Researcher: The target is a bacterial gamma-butyrobetaine dioxygenase: MITPSGTESPVRPSAIKKIGAAEIQILWSDGHLSTYRASYLRRHCRCALCVDELTGRPRLVPETIPEDLTILSVELVGQYALHFQWSDGHSTGIYPFAQLRALCPCEHCANALREDRSKGPRDAAARE

The starting binder is this nanobody: EVQLVESGGGLVQAGGSLRLSCVASGITDSSPAMAWYRQPPGNERDWVATILDEVPVYADSVKGRFTVSRDNAKNTLYLQMNSLEPEDTATYYCWDYGYKIWGQGTLVTVSS

Computed backbone of the complex, before any changes:
């Protein structure tokens, strides 16, 4: 039997909130709270202009993405993804919820590789 | 200095209700995101509920029985706990995502 977390209950956004022009915050159905900078998400765009589909190698040059990139709009795509319009004119990227959840930059999600639980809750929703 | 202070804990019979409060002091505006956690005796701290602005999310074990809400004018987060079960016995903590601070906790004991 597969573990309950990823297989039994796919995460979905319960709330999505822009924080100013350059950040987006997502409260996930598993209680996790993720905050993403626009430039961070843009650098992880997986559309055909940004990633070679055959090799998986980046076509995107991350250094060209400005740190002050802004989100012009965000829209739901069906019930599975978000679509962003970026201030650099790029608008071909669709971000499935599973991809967004996996991209969470918080210390807890990064600590999945390091096991640091020295302070705060064990659930990533309380650590940001 | 920013502090969170929980209150409203106590001893209650199974099936009963309690309302917890978490008052934030040392600030003028509450953070948009806050949460409740609980630590059962001898166990790790478990997530209970999170609220972002007015949108709540609940752990499956409390869904339908607990309600998180906030009063921004009072810088206060609430947890209404109904249909309490002995398994809800724990120290309840509030968490502020913006300031990354915990409250001191309030003990809830549910007797059968």

Modeller: The structures, and every verdict on whether an edit helps, harms or leaves binding alone, are computed rather than measured.

Researcher: Numbering sequentially along each chain, with no antibody scheme, the first step makes the binder edits P32D and P56A. What happens?

Modeller: Pro32 in CDR1 only grazes target Lys17, and Pro56 in CDR2 has no lasting contact. The pair ranks far better and is carried forward. Asp32 forms a salt bridge with Lys17, which binder Asp53 already engages, and binder Thr50 gains a hydrogen bond to the backbone of target Gly31. Ala56 stays unengaged. A second negative charge beside the lysine plausibly explains the gain, though removing prolines could also let the loops settle differently.

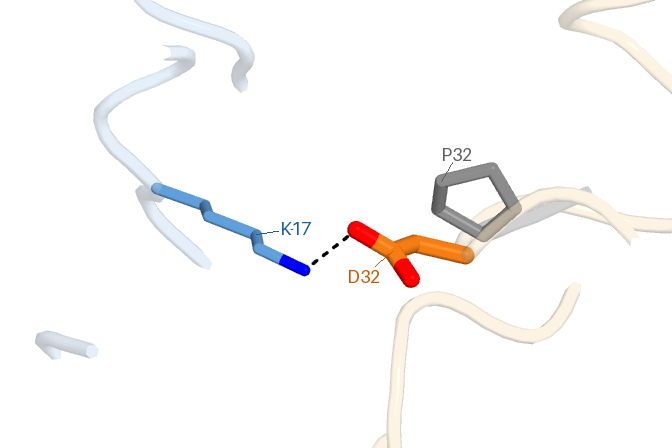
P32D beside target Lys17, with the old side chain gray, the new one orange and the target blue. These views use one predicted model apiece and draw its polar contacts as dashes; the text counts only contacts that most of the models share.

Researcher: What do V55I and K100D do on that background?

Modeller: Val55 in CDR2 rests against target Ser14 and Ala15, while Lys100 in CDR3 has no regular partner. This variant ranks worse than the best design so far and is dropped. The binder shifts, with Ile55 meeting target Met1 and Ala15, and Asp100 just brushing target Arg127. Binder Leu52 loses target Lys17, and binder Val57 loses target Gly31. The larger isoleucine may nudge its neighbors out of place.

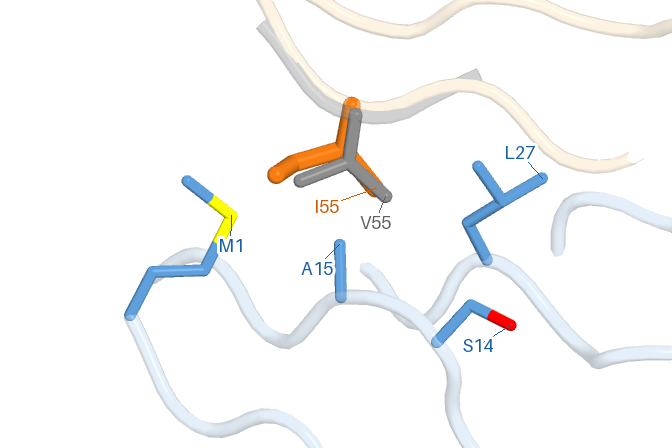
V55I with target Met1, Ser14, Ala15 and Leu27.

Researcher: And two aromatic residues in CDR2, E54Y and V55F?

Modeller: Glu54 makes no consistent contact, and Val55 lies on target Ser14 and Ala15. Together the edits are computed to be unfavorable. Tyr54 finds no partner either, Phe55 keeps only Ala15, and binder Val57 again parts from target Gly31. The ring seems to add bulk without adding useful packing.

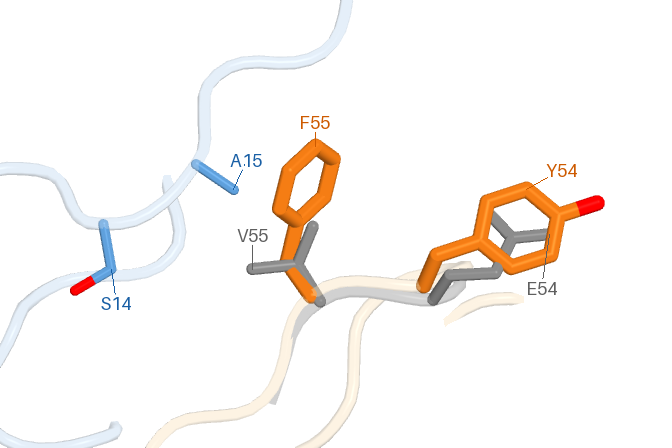
V55F and E54Y near target Ser14 and Ala15, with the old binder laid onto the new pose.

Researcher: How about V55M with V57T?

Modeller: Val55 covers target Ser14 and Ala15, and Val57, also in CDR2, touches target Leu27, Ser29 and Gly31. The step is predicted to impair binding. In a shifted pose, Met55 holds only Ala15, while Thr57 meets Ser14 and Leu27. The hydrogen bond to Gly31 passes from binder Thr50 to binder Tyr97. Binder Trp47 gains Ser29, but binder Leu52 leaves Leu27. Another larger residue at 55 has lost Ser14, suggesting that valine fits this spot more closely.

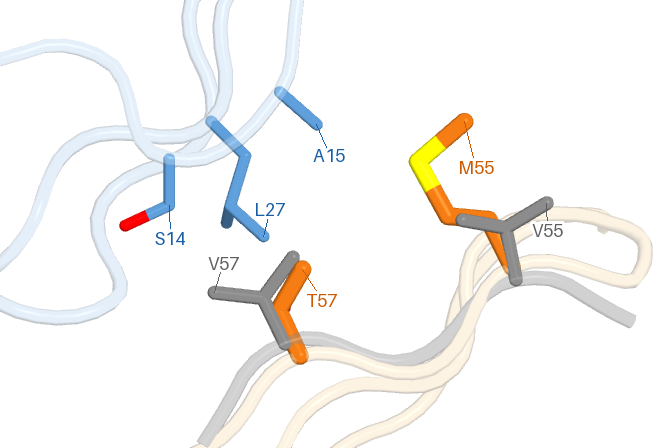
V57T and V55M with target Ser14, Ala15 and Leu27, the old binder overlaid on the new pose.

Researcher: What comes of D53Y and Y97K?

Modeller: Asp53 in CDR2 lies against target Lys17 and forms a salt bridge with it, while Tyr97 in CDR3 leans on target Leu33. The result ranks far worse. The binder cannot be placed reliably, so its new contacts are unknown. Removing a charge pair and putting a charge beside a hydrophobic leucine could both contribute.

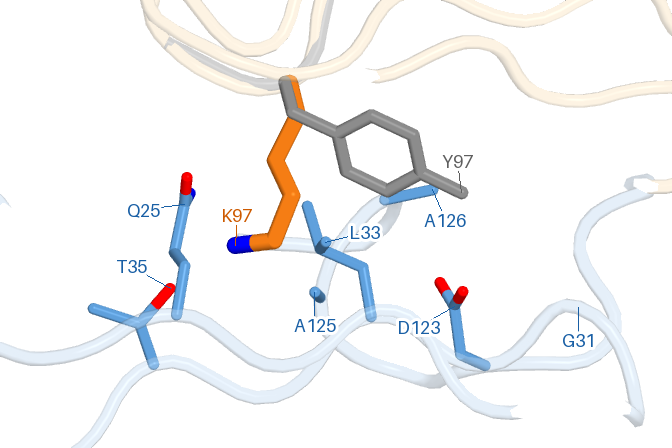
Y97K laid onto the earlier design's pose, near target Gln25, Gly31, Leu33 and Thr35.

Researcher: What about L52Y and E54D?

Modeller: Leu52 in CDR2 sits against target Lys17 and Leu27, and Glu54 is unengaged. The ranking is about level, so the best design so far stays. Tyr52 reaches target Ala15, Lys17, Gln25, Leu27 and Leu33, with a hydrogen bond to Gln25, while Asp54 has no stable contact. As the pose moves, binder Tyr97 takes over Thr50's hydrogen bond, binder Asp53 loses its packing against Lys17, and binder Val57 leaves target Gly31. The gains and losses may simply cancel.

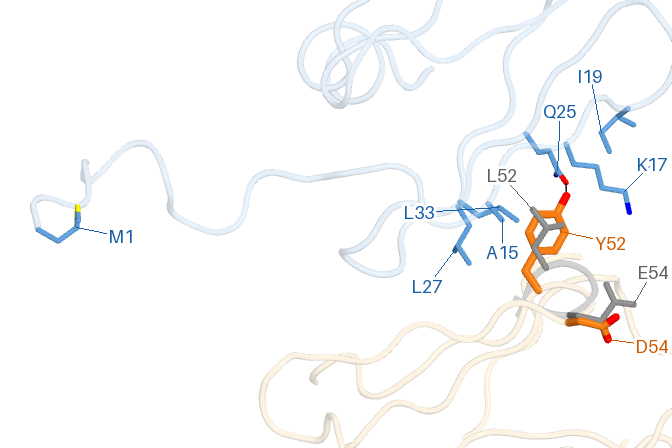
L52Y and E54D with target Ala15, Lys17, Gln25, Leu27 and Leu33.

Researcher: How do V57I and Y97V fare?

Modeller: Val57 contacts target Leu27, Ser29 and Gly31, and Tyr97 contacts target Leu33. This combination is computed to be strongly unfavorable. No trustworthy pose emerges to explain why. Isoleucine might crowd its site, or valine might be too short to reach Leu33.

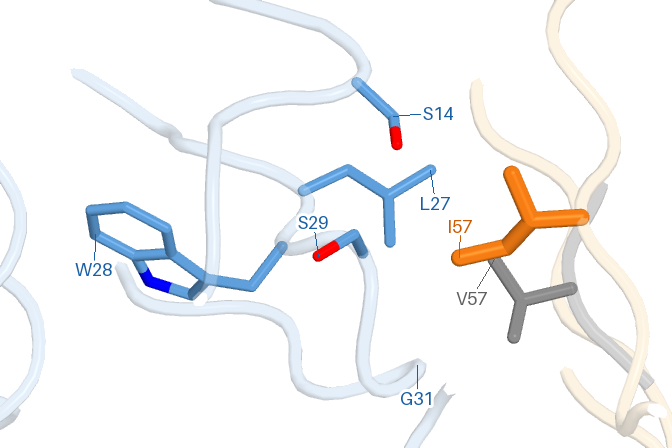
V57I among target Leu27, Trp28, Ser29 and Gly31.

Researcher: And V57T with Y97L, at the same positions?

Modeller: Again the valine starts on target Leu27, Ser29 and Gly31, and the tyrosine on target Leu33. Predicted binding is essentially unchanged, and the pair is not adopted. The pose shifts, with Thr57 keeping Leu27 and hydrogen bonding to the Ser29 backbone. Leu97 retains Leu33, and binder Thr50 gains packing against Gly31. Threonine resembles valine in shape, and leucine can apparently supply the hydrophobic contact without a ring.

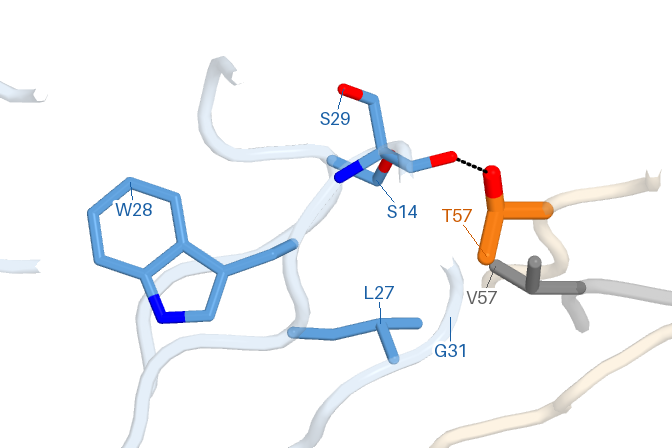
V57T among target Leu27, Trp28, Ser29 and Gly31.

Researcher: What if those edits are V57W and Y97T?

Modeller: They replace the same contacts, Val57 with target Leu27, Ser29 and Gly31, and Tyr97 with target Leu33. Binding is predicted to be severely impaired. There is no dependable model of the complex, but tryptophan may be too large at 57, and threonine offers little hydrophobic reach at 97.

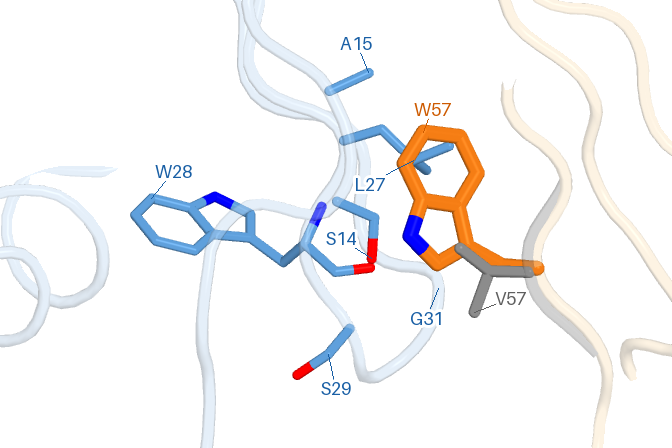
V57W laid onto the earlier design's pose, near target Ser14, Leu27, Ser29 and Gly31.

Researcher: How do two methionines, L52M and D53M, compare?

Modeller: Leu52 touches target Lys17 and Leu27, and Asp53 pairs with that lysine's charge. The design ranks worse. The binder repositions, with Met52 spreading over target Ala15, Gln25, Leu27 and Leu33, and binder Ala33 also reaching target Leu33. Met53 still lies along Lys17 but cannot form a salt bridge, a loss that probably outweighs the added packing.

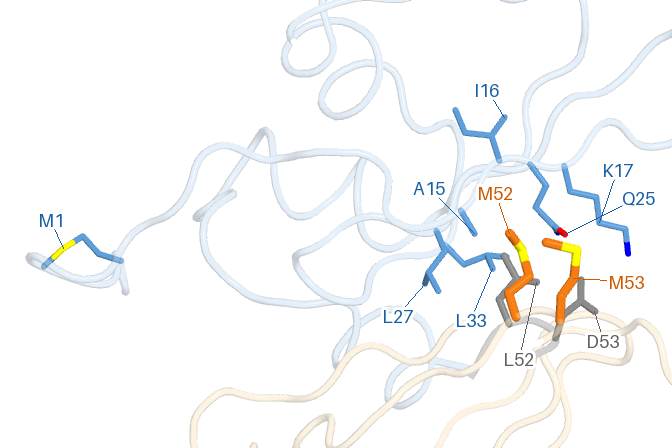
L52M and D53M with target Ala15, Lys17, Gln25, Leu27 and Leu33.

Researcher: What is the effect of D53W and W95K?

Modeller: Asp53 bridges to target Lys17, whereas Trp95 in CDR3 has only a glancing contact with target Ala125. These edits are computed to be highly unfavorable, and the binder's placement becomes uncertain. Losing the acid is one likely cost. Replacing a large aromatic residue with lysine could also disturb the nanobody's own packing.

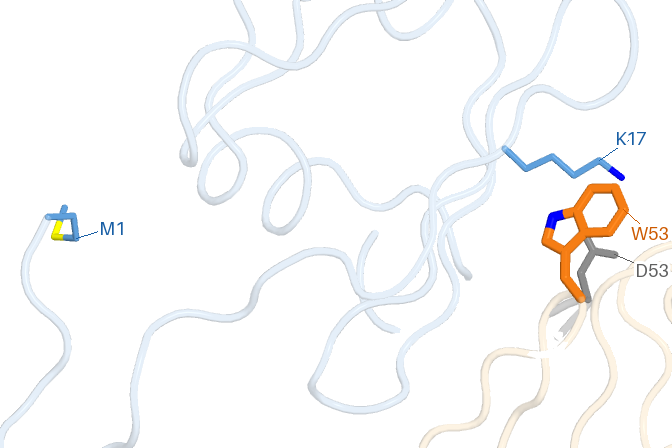
D53W near target Met1 and Lys17.

Researcher: And Y97I with K100L, both in CDR3?

Modeller: Tyr97 rests on target Leu33, and Lys100 has no persistent contact. The variant ranks far below the best design so far, with no reliable pose to inspect. Isoleucine, like valine and threonine, branches next to the backbone, which may suit position 97 less than leucine's more distant branch. Each of those came with another edit, however.

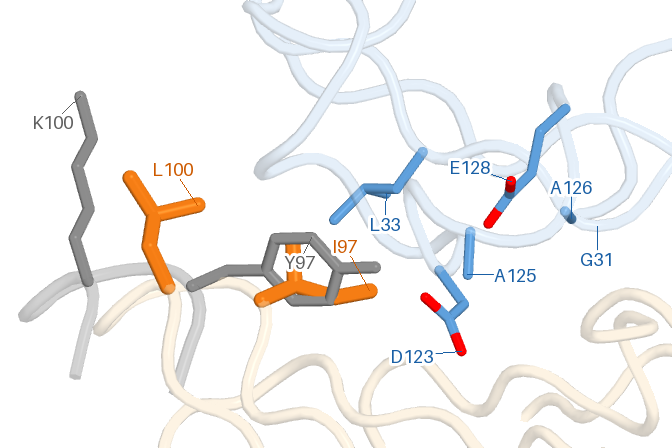
Y97I and K100L with target Gly31, Leu33, Asp123 and Ala125.

Researcher: What follows from T50E and D53Y?

Modeller: Thr50 in CDR2 touches target Leu27 and hydrogen bonds to the target's Gly31 backbone, while Asp53 pairs with target Lys17. The step is predicted to impair binding greatly. No clear binding arrangement is found. Glutamate may be too long and charged to replace a small hydroxyl-bearing residue, and tyrosine again removes a salt bridge.

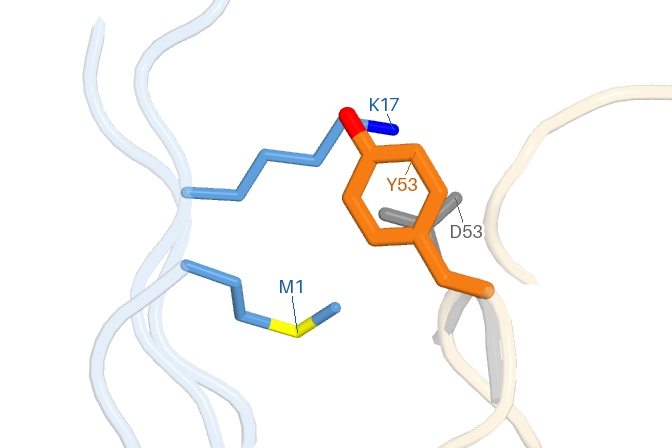
D53Y laid onto the earlier design's pose, beside target Met1 and Lys17.

Researcher: How does D53E do alongside V55I?

Modeller: Asp53 engages target Lys17, and Val55 sits on target Ser14 and Ala15. The pair is computed to be unfavorable. Glu53 preserves both packing and salt bridge, but the pose shifts and Ile55 keeps only Ala15. Binder Leu52 loses Lys17, and binder Val57 loses target Gly31. Those same losses accompany V55I in the earlier step, which points toward the isoleucine without clearing the glutamate.

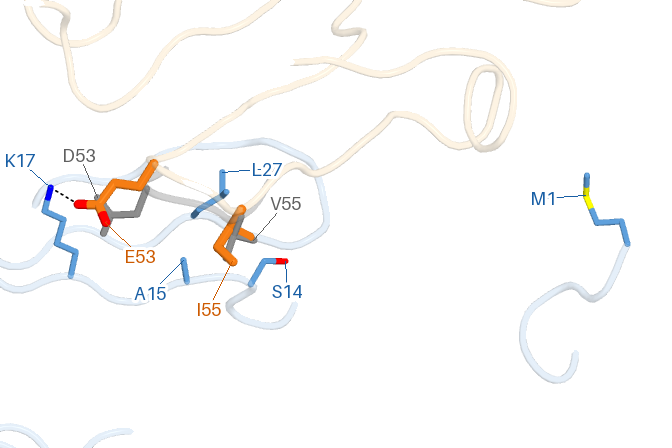
V55I and D53E with target Ser14, Ala15 and Lys17.

Researcher: What about L52I with D53M?

Modeller: Leu52 lies against target Lys17 and Leu27, next to Asp53's salt bridge with the lysine. This one ranks far worse, and its contacts cannot be assigned with confidence. D53M does less badly when paired with L52M, so isoleucine appears less suitable than methionine at 52, perhaps because it is less flexible.

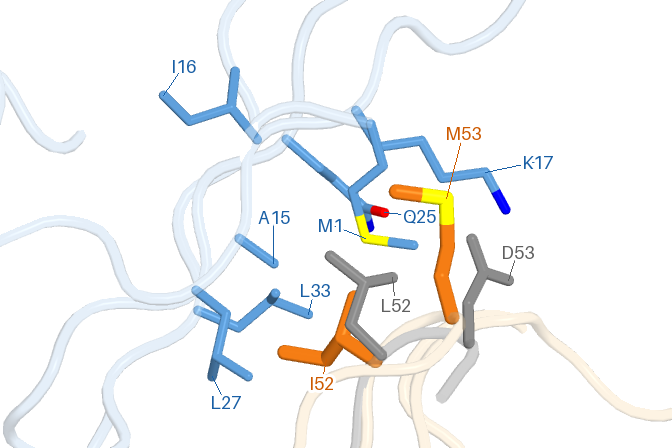
L52I and D53M laid onto the earlier design's pose, near target Ala15, Lys17, Gln25 and Leu27.

Researcher: What happens with T50S and Y97L?

Modeller: Thr50 touches target Leu27 and bonds to the backbone of target Gly31, and Tyr97 meets target Leu33. The edits are predicted to improve binding, and both join the best design so far. Ser50 keeps the hydrogen bond and nestles against Gly31 and Leu33, while Leu97 contacts target Gln25, Leu33, Ser34 and Thr35. In the shifted pose, binder Asp32 gains packing against target Lys17 and Ile19, and binder Ala33 against target Leu33. Two smaller side chains may let the surfaces fit more closely. Since Y97L gives no net gain with V57T, neither edit can take sole credit.

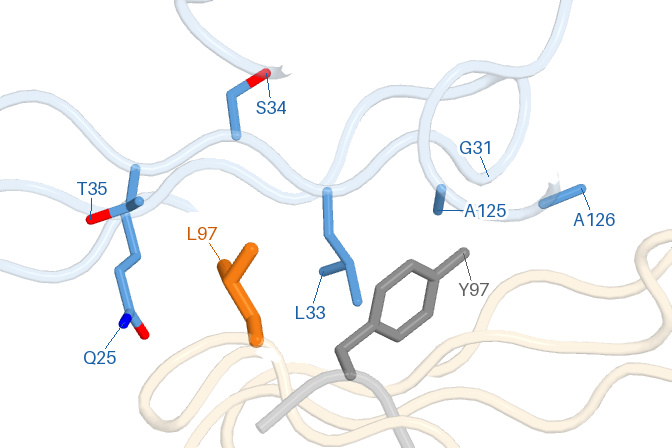
Y97L with target Gln25, Leu33, Ser34 and Thr35.

Researcher: From that design, what do V57G and G98Y do?

Modeller: Val57 now rests on target Leu27 and Gly31, and Gly98 in CDR3 just skims target Gln25. The variant ranks far worse and is set aside. Gly57 hardly reaches Leu27. Tyr98 settles on target Ile19, but binder Asp32 loses that residue, and binder Leu52 loses target Ile16. Glycine probably leaves a gap, while the tyrosine may compete with Asp32 for space.

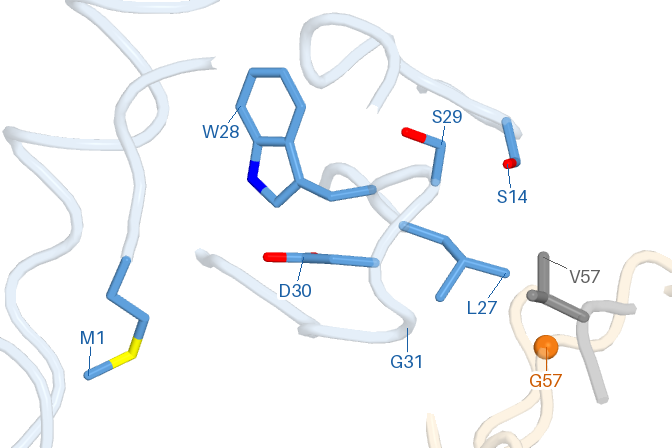
V57G near target Leu27, Ser29, Asp30 and Gly31.

Researcher: Which design is best overall?

Modeller: The one carrying P32D, T50S, P56A and Y97L: EVQLVESGGGLVQAGGSLRLSCVASGITDSSDAMAWYRQPPGNERDWVASILDEVAVYADSVKGRFTVSRDNAKNTLYLQMNSLEPEDTATYYCWDLGYKIWGQGTLVTVSS

It ranks far better than the starting nanobody, and confidence in its predicted interface is moderate.

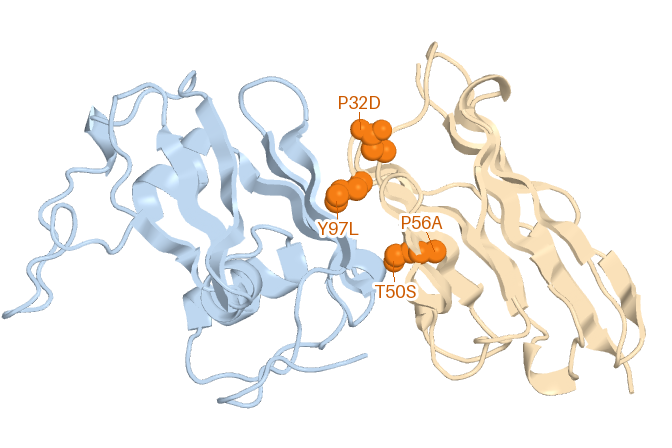
The whole final complex, with the target pale blue, the binder pale orange and side chains that differ from the start as orange spheres.

Researcher: What does this target want from a binder?

Modeller: The predictions favor two acids, binder Asp32 and Asp53, around target Lys17, with closely fitted hydrophobic residues across the neighboring strands. Binder Leu52 spans the target from Ala15 to Lys17 and from Gln25 to Leu27, and tyrosine appears tolerated there. Binder Val55 covers target Ser14 and Ala15, and binder Val57 covers target Leu27 and Gly31, with threonine a possible substitute at 57. Leucine at binder position 97 suits the patch around target Leu33, which binder Ala33 also touches. At the target's Asp30 and Gly31 loop, the favored design has packing from framework Trp47 and a small hydroxyl-bearing residue at binder position 50 that bonds to the backbone.

The predictions argue against removing the charge at 53, enlarging 55, enlarging or stripping away the side chain at 57, and placing glutamate at 50 or isoleucine at 52. At 97, they disfavor lysine and residues that branch next to the backbone. Because the edits come in pairs, these preferences are inferences, firmest where several variants agree.